Student: This site mixes exposed hydrophobic side chains with a cluster of arginines. How does a binder cover the greasy part while satisfying the charges beside it?

Tutor: That is the problem posed by our target, a DUF2249 domain-containing protein from unclassified Gammaproteobacteria. Every structure and outcome here is computed, with no binding measured.

Student: The target reads: MPHFPENPLANMAFDPSAIDRTIDLDEPDETAALAQVERLIAEAPPGQCLLLRFPPATGDGRETLFQPLGRFLLEARRAGRIARCLPAADGAGYVIALPASSESD

Our first baseline, a 93-residue minibinder, reads: SSEYINYIINKFSFFLDDAEDEEDEETALYFAAIVLLRAKKKGKFKKVKKVFLKLIKKKGLKKKFKKRLMRVLVEAKKNDSKIKVIKKVLKSQ

Structure prediction before any mutation:
Amino acid sequence: MPHFPENPLANMAFDPSAIDRTIDLDEPDETAALAQVERLIAEAPPGQCLLLRFPPATGDGRETLFQPLGRFLLEARRAGRIARCLPAADGAGYVIALPASSESD
Amino acid sequence: SSEYINYIINKFSFFLDDAEDEEDEETALYFAAIVLLRAKKKGKFKKVKKVFLKLIKKKGLKKKFKKRLMRVLVEAKKNDSKIKVIKKVLKSQ
């Protein structure tokens, strides 16, 4: 039974000062935006915290990336490709944390 | 307005429906805290709380997850920090 002075996931429930990089996902195509995110996840340093932003809902009826990116990120977390996924408060972004390196030895 | 309420319903329902493990459930807890604290600052806590309660009751959620969601409602009323809210919710388990 592990005991922690603090829950590590609660400490990763971020304020904006903890973000290492902010990425604006300006790609108009959902597939291209997800490919960009996949490359970011593959290339980012271990333990890095990224704020992924996307265009908010407009009045033209187009859906935002909220659901498709959210589903992709939850799947990535379950697969261990990212450590954490938290929605931004305005619903137009996600904060993600990359896993800490486990191969340093 | 009703558009704001529908927005909350859709986003919260997504996290409830797609959660597969406790870490996904923690993401949903964090979302709930964010929305409730924002609603509190805008004087809409009671209205948004009612929406969240209705969704929590309608979904077939695991007992532990449902209990944690109910605790977020309590802690978000008492606290203004989403980090403090989540720490208390996770610590109470």

I begin with binder Asp21→Glu and Lys87→Leu. Asp21, in a loop, forms a salt bridge with target Arg77, while Lys87 has no steady contact. True or false: binding changes very little.

Tutor: False; predicted binding deteriorates, and the mutant cannot be placed reliably. Glutamate keeps the charge, so its extra length may matter, but either mutation could be responsible.

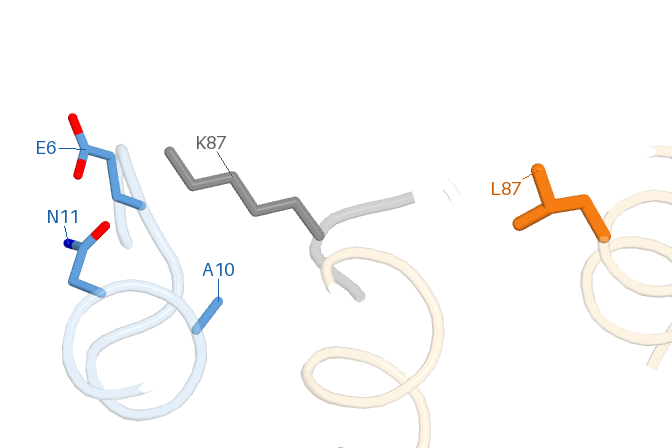
Lys87→Leu overlaid on the baseline pose near target Glu6, Ala10 and Asn11, with the old side chain gray, the new orange and the target blue. These views use one predicted model apiece and draw its polar contacts as dashes; the text counts only contacts that most of the models share.

Student: Can I order Phe14→Tyr with Glu26→Trp without losing binding? Phe14, in the binder's first helix, rests against target Phe66, Gln67, Gly70, Arg71 and Leu74. Glu26, in its second, pairs with target Arg84.

Tutor: No, binding likely drops sharply, and no dependable pose emerges. Glycine leaves room for a ring to lie close against the target helix, where an added hydroxyl may not fit. Tryptophan also forfeits a salt bridge.

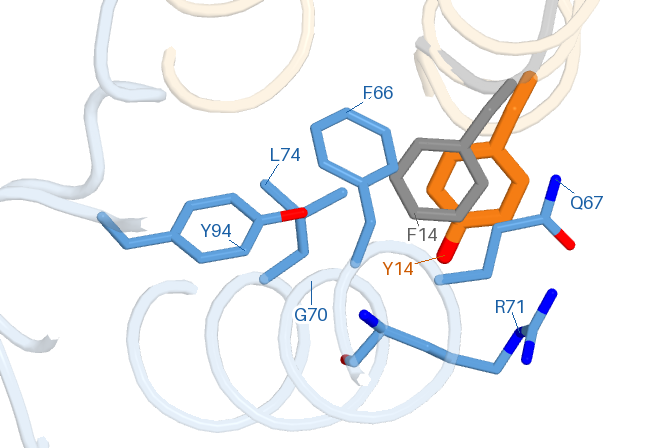
Phe14→Tyr overlaid on the baseline pose near target Phe66, Gly70 and Leu74.

Student: Would Phe14→Gln with Glu26→Arg, replacing that same ring and acid, help or hurt?

Tutor: Hurt, badly, in the prediction, with the placement uncertain. Glutamine is a poor substitute for a nonpolar ring, and arginine could repel target Arg84. Both are plausible causes.

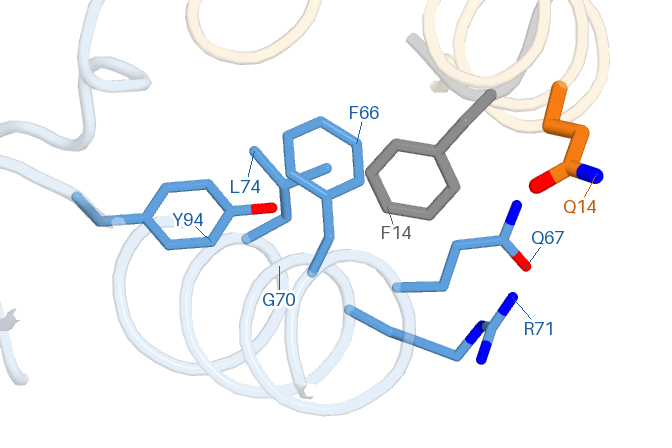
Phe14→Gln overlaid on the baseline pose near target Phe66, Gln67 and Gly70.

Student: Does Phe31→Met leave binding unchanged? That ring, in the second helix, touches target Pro87.

Tutor: No, predicted binding goes down and the pose becomes doubtful. This mutation comes alone, so the position matters. A flat, rigid ring probably covers proline better than a flexible chain does.

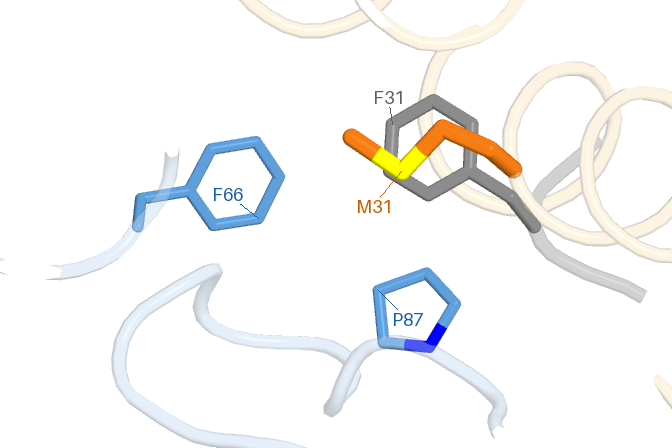
Phe31→Met with target Phe66 and Pro87.

Student: Binder Glu23 lies against target Arg77 and forms a salt bridge with it. True or false: Glu23→Gln changes binding very little.

Tutor: True, as modelled. Glutamine still lies against Arg77 and hydrogen-bonds to it, so the charge seems dispensable here. We keep the baseline.

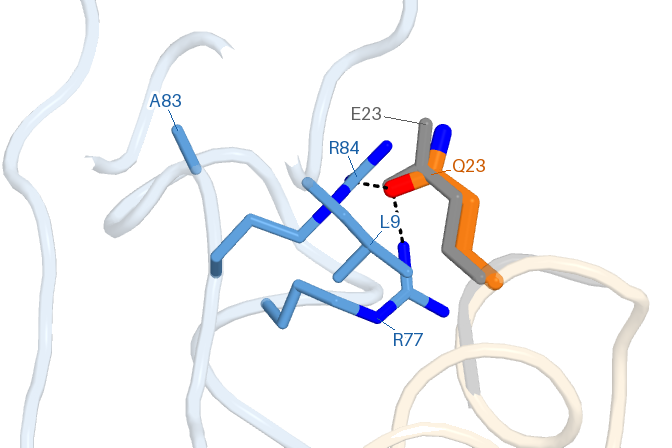
Glu23→Gln with target Arg77, Ala83 and Arg84.

Student: Can I safely order Phe14→Tyr with Leu90→Ile? Phe14 is the ring over target Gly70, and binder Leu90 has no steady contact.

Tutor: No, expect a large loss, with no trustworthy pose. Tyrosine now appears in two much weaker mutants, which casts suspicion on its hydroxyl, though isoleucine could disturb the binder's fold.

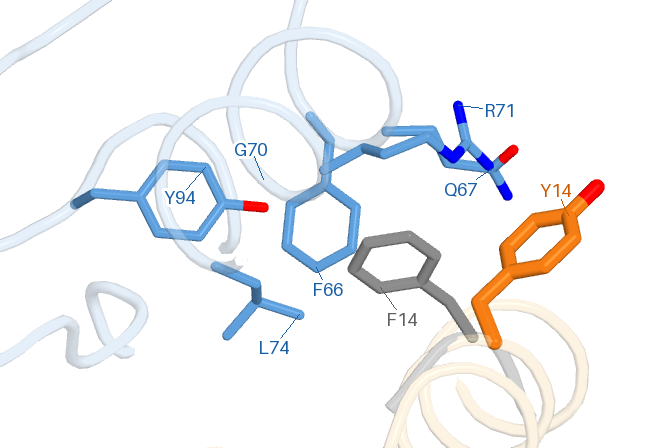
Phe14→Tyr overlaid on the baseline pose near target Gln67, Gly70 and Arg71.

Student: Would Glu20→Asp with Glu26→Phe help or hurt? These acids pair with target Arg78 and Arg84, respectively.

Tutor: Neither, really, by prediction, so the baseline stays. Asp20 only grazes Arg78, while Phe26 meets target Met12, Arg84 and Leu86. The pose shifts, binder Glu23 switches from Arg77 to Arg84, and binder Asp18 loses its bridge to Arg71. New packing may offset the lost charge pairs.

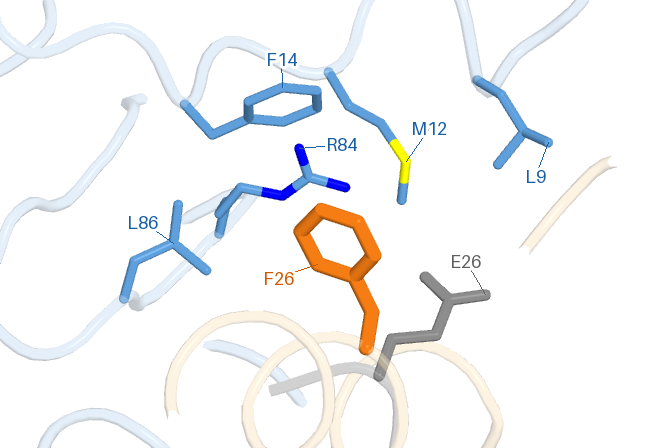
Glu26→Phe with target Met12, Arg84 and Leu86.

Student: Do Phe14→Leu and Phe31→Val leave binding unchanged? They replace the rings on target Gly70 and Pro87.

Tutor: No, computed binding goes down, without a convincing pose. Both replacements are hydrophobic but smaller, suggesting that shape counts. Changing Phe31 alone already costs something, so Leu14 cannot be singled out.

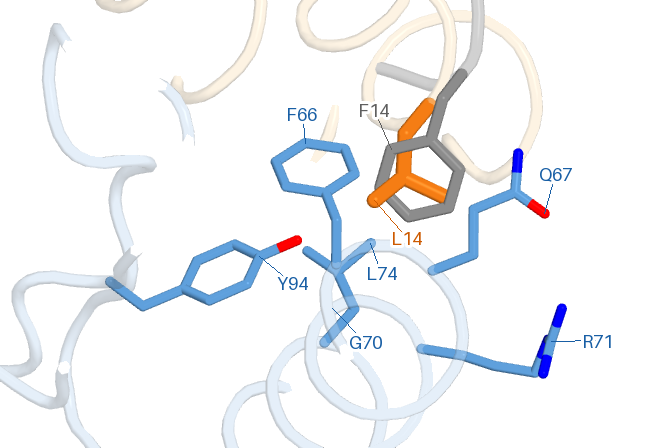
Phe14→Leu with target Phe66, Gly70 and Leu74.

Student: Binder Phe15 contacts target Phe66 and Pro87, and binder Ile83 just brushes target Ala10. True or false: Phe15→Met with Ile83→Val changes little.

Tutor: False; predicted binding deteriorates greatly, and the placement is unreliable. Methionine may be too flexible for this patch, or valine may loosen the binder's own packing.

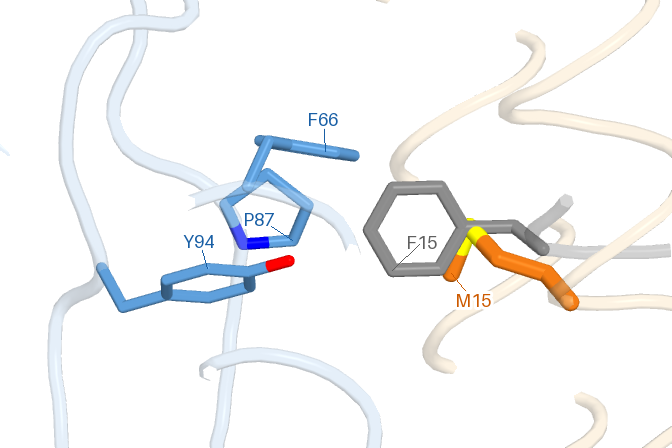
Phe15→Met with target Phe66, Pro87 and Tyr94.

Student: Can I order Phe15→Ala with Glu23→Ser without worry? They replace the ring beside target Phe66 and an acid paired with Arg77.

Tutor: No, binding likely falls steeply, with no settled pose. Alanine may leave a hydrophobic gap, and serine lacks the reach of glutamate or glutamine.

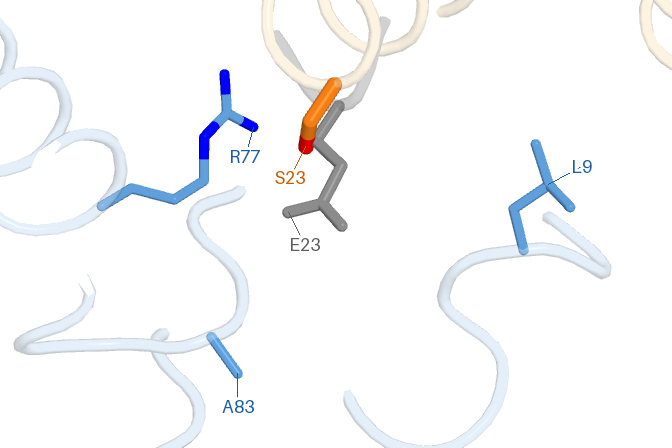
Glu23→Ser with target Leu9, Arg77 and Ala83.

Student: Would Glu3→Ile with Lys11→Asn help or hurt? Both are in the first helix, where Glu3 has no steady contact and Lys11 lies against target Phe66 and Gly91.

Tutor: Help, the prediction says, and this becomes the baseline. Asn11 stays against Phe66 and adds a hydrogen bond to target Gln67, while Ile3 skims target Gly59. Binder Glu23 gains a bridge to Arg84 and Phe31 reaches Phe66, though Phe14 leaves Leu74. The hydrogen bond is an appealing explanation, but the two mutations share the credit.

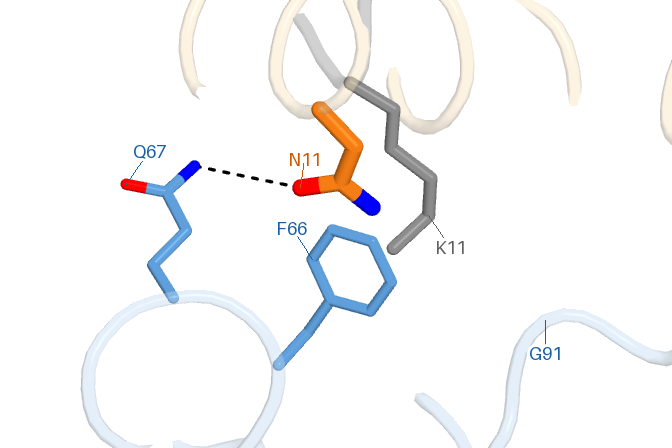
Lys11→Asn with target Phe66, Gln67 and Gly91.

Student: Do Asn11→Asp and Phe15→His leave binding unchanged? Asn11 has those contacts with Phe66 and Gln67, and Phe15 now touches target Phe66, Pro87 and Tyr94.

Tutor: No, predicted binding goes far down, and the pose is unresolved. Both add polarity beside Phe66, and burying a charge or a polar ring there is probably costly.

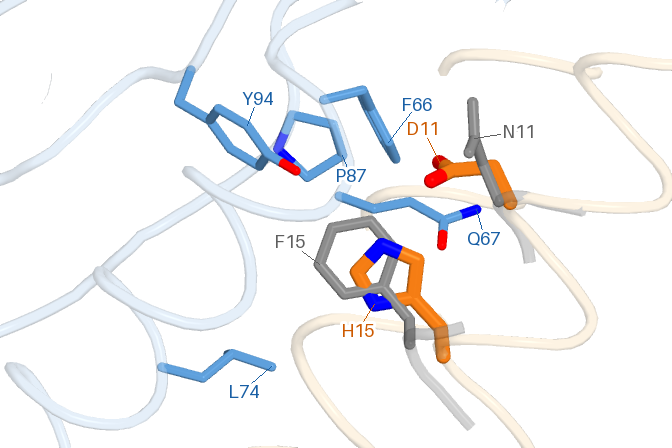
Asn11→Asp and Phe15→His overlaid on the baseline pose near target Phe66, Gln67 and Pro87.

Student: Binder Asp24 bridges target Arg77 and Arg78. True or false: Asp24→Glu changes binding very little.

Tutor: False; modelled binding deteriorates. Yet Glu24 keeps both bridges and adds packing against target Leu74 and Arg77. Binder Tyr7 loses touch with target Gly91, but Tyr4 and Phe14 gain contacts. The contacts don't explain this loss.

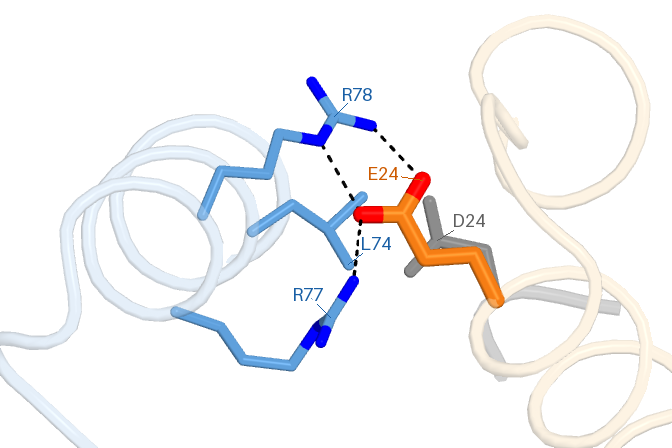
Asp24→Glu with target Leu74, Arg77 and Arg78.

Student: Can I order Phe15→Leu without losing binding? It replaces the ring touching target Phe66, Pro87 and Tyr94.

Tutor: Yes, predicted binding improves greatly, giving a new baseline. Leucine contacts only Phe66, but the pose shifts: binder Phe14 gains contact with Phe66, and Thr27 and Tyr30 reach Pro87, while Glu23 lets go of Arg84. A compact, branched hydrophobe may let both helices settle better. Alanine may be too small, methionine too flexible and histidine too polar, though each came with another mutation.

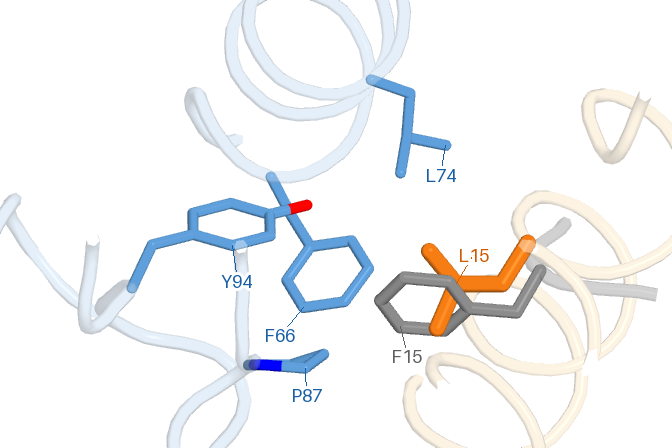
Phe15→Leu with target Phe66, Pro87 and Tyr94.

Student: Would Asp21→Met with Ile34→Tyr help or hurt? Asp21 pairs with target Arg77, and Ile34, in the second helix, rests on target Ala88 and Ala89.

Tutor: Hurt, by a wide predicted margin, and the docking is uncertain. Methionine cannot form the salt bridge, and tyrosine may crowd the alanine loop.

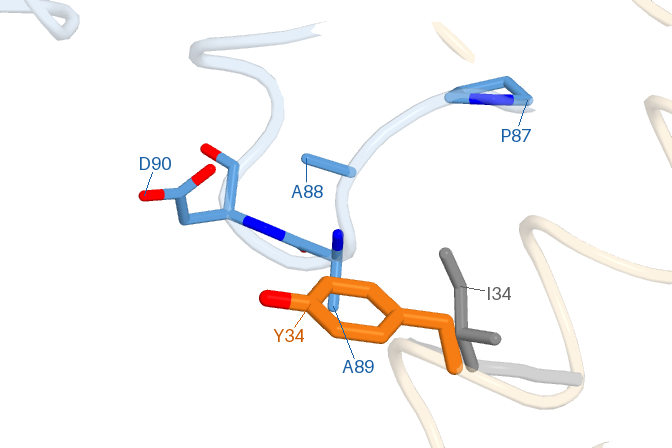
Ile34→Tyr overlaid on the baseline pose near target Ala88, Ala89 and Asp90.

Student: Do Asp18→Glu and Ile34→Ser leave binding unchanged? Binder Asp18 pairs with target Arg71, and Ile34 covers those two alanines.

Tutor: No, computed binding goes up, and both mutations are kept. Glu18 retains the bridge and also lies along Arg71, while Ser34 touches only Ala89. The pose shifts, bringing binder Tyr4 against target Asp90 and Thr27 against Leu74. Longer reach at 18, less bulk at 34, or both may allow that.

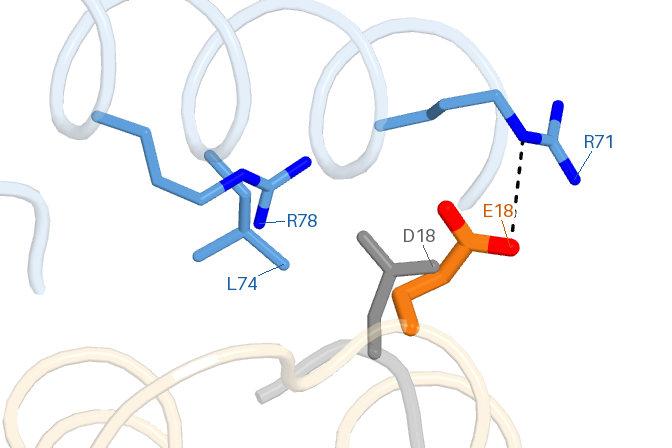
Asp18→Glu with target Arg71, Leu74 and Arg78.

Student: Which design is best overall?

Tutor: That one, combining Glu3→Ile, Lys11→Asn, Phe15→Leu, Asp18→Glu and Ile34→Ser. It is predicted to bind far better than the start, with a confidently modelled interface: SSIYINYIINNFSFLLDEAEDEEDEETALYFAASVLLRAKKKGKFKKVKKVFLKLIKKKGLKKKFKKRLMRVLVEAKKNDSKIKVIKKVLKSQ

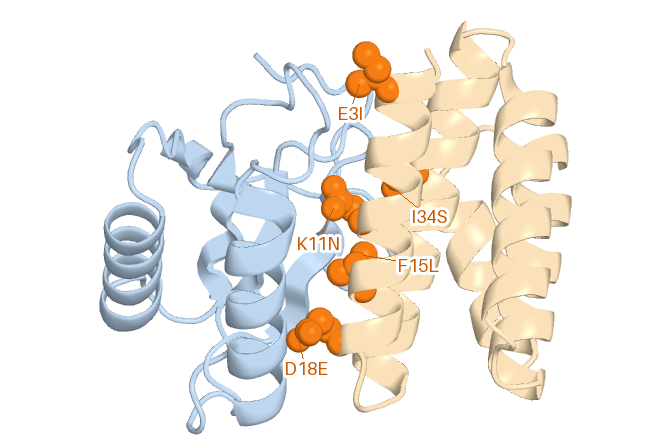
The final complex, target pale blue and binder pale orange, with side chains that differ from the start as orange spheres.

Student: So what does this target want?

Tutor: The predictions favor a fitted hydrophobic center around target Phe66, Gly70 and Pro87, supplied by binder Phe14, Leu15 and Phe31. Leu15 is the clearest single gain. Beside them, they favor a neutral amide at 11 for target Gln67 and a small residue at 34 against Ala89, though neither is tested alone.

Along the arginines, they favor binder Glu18 for Arg71, short acids at 21 and 24 for Arg77, and Asp24 with Glu20 for Arg78. Position 23 tolerates glutamine, and 26 can take phenylalanine, at least alongside Asp20.

They argue against replacing Phe31 with methionine or lengthening Asp24 and, less certainly, against changing Phe14 or Asp21, putting a polar ring at 15 or adding bulk at 34.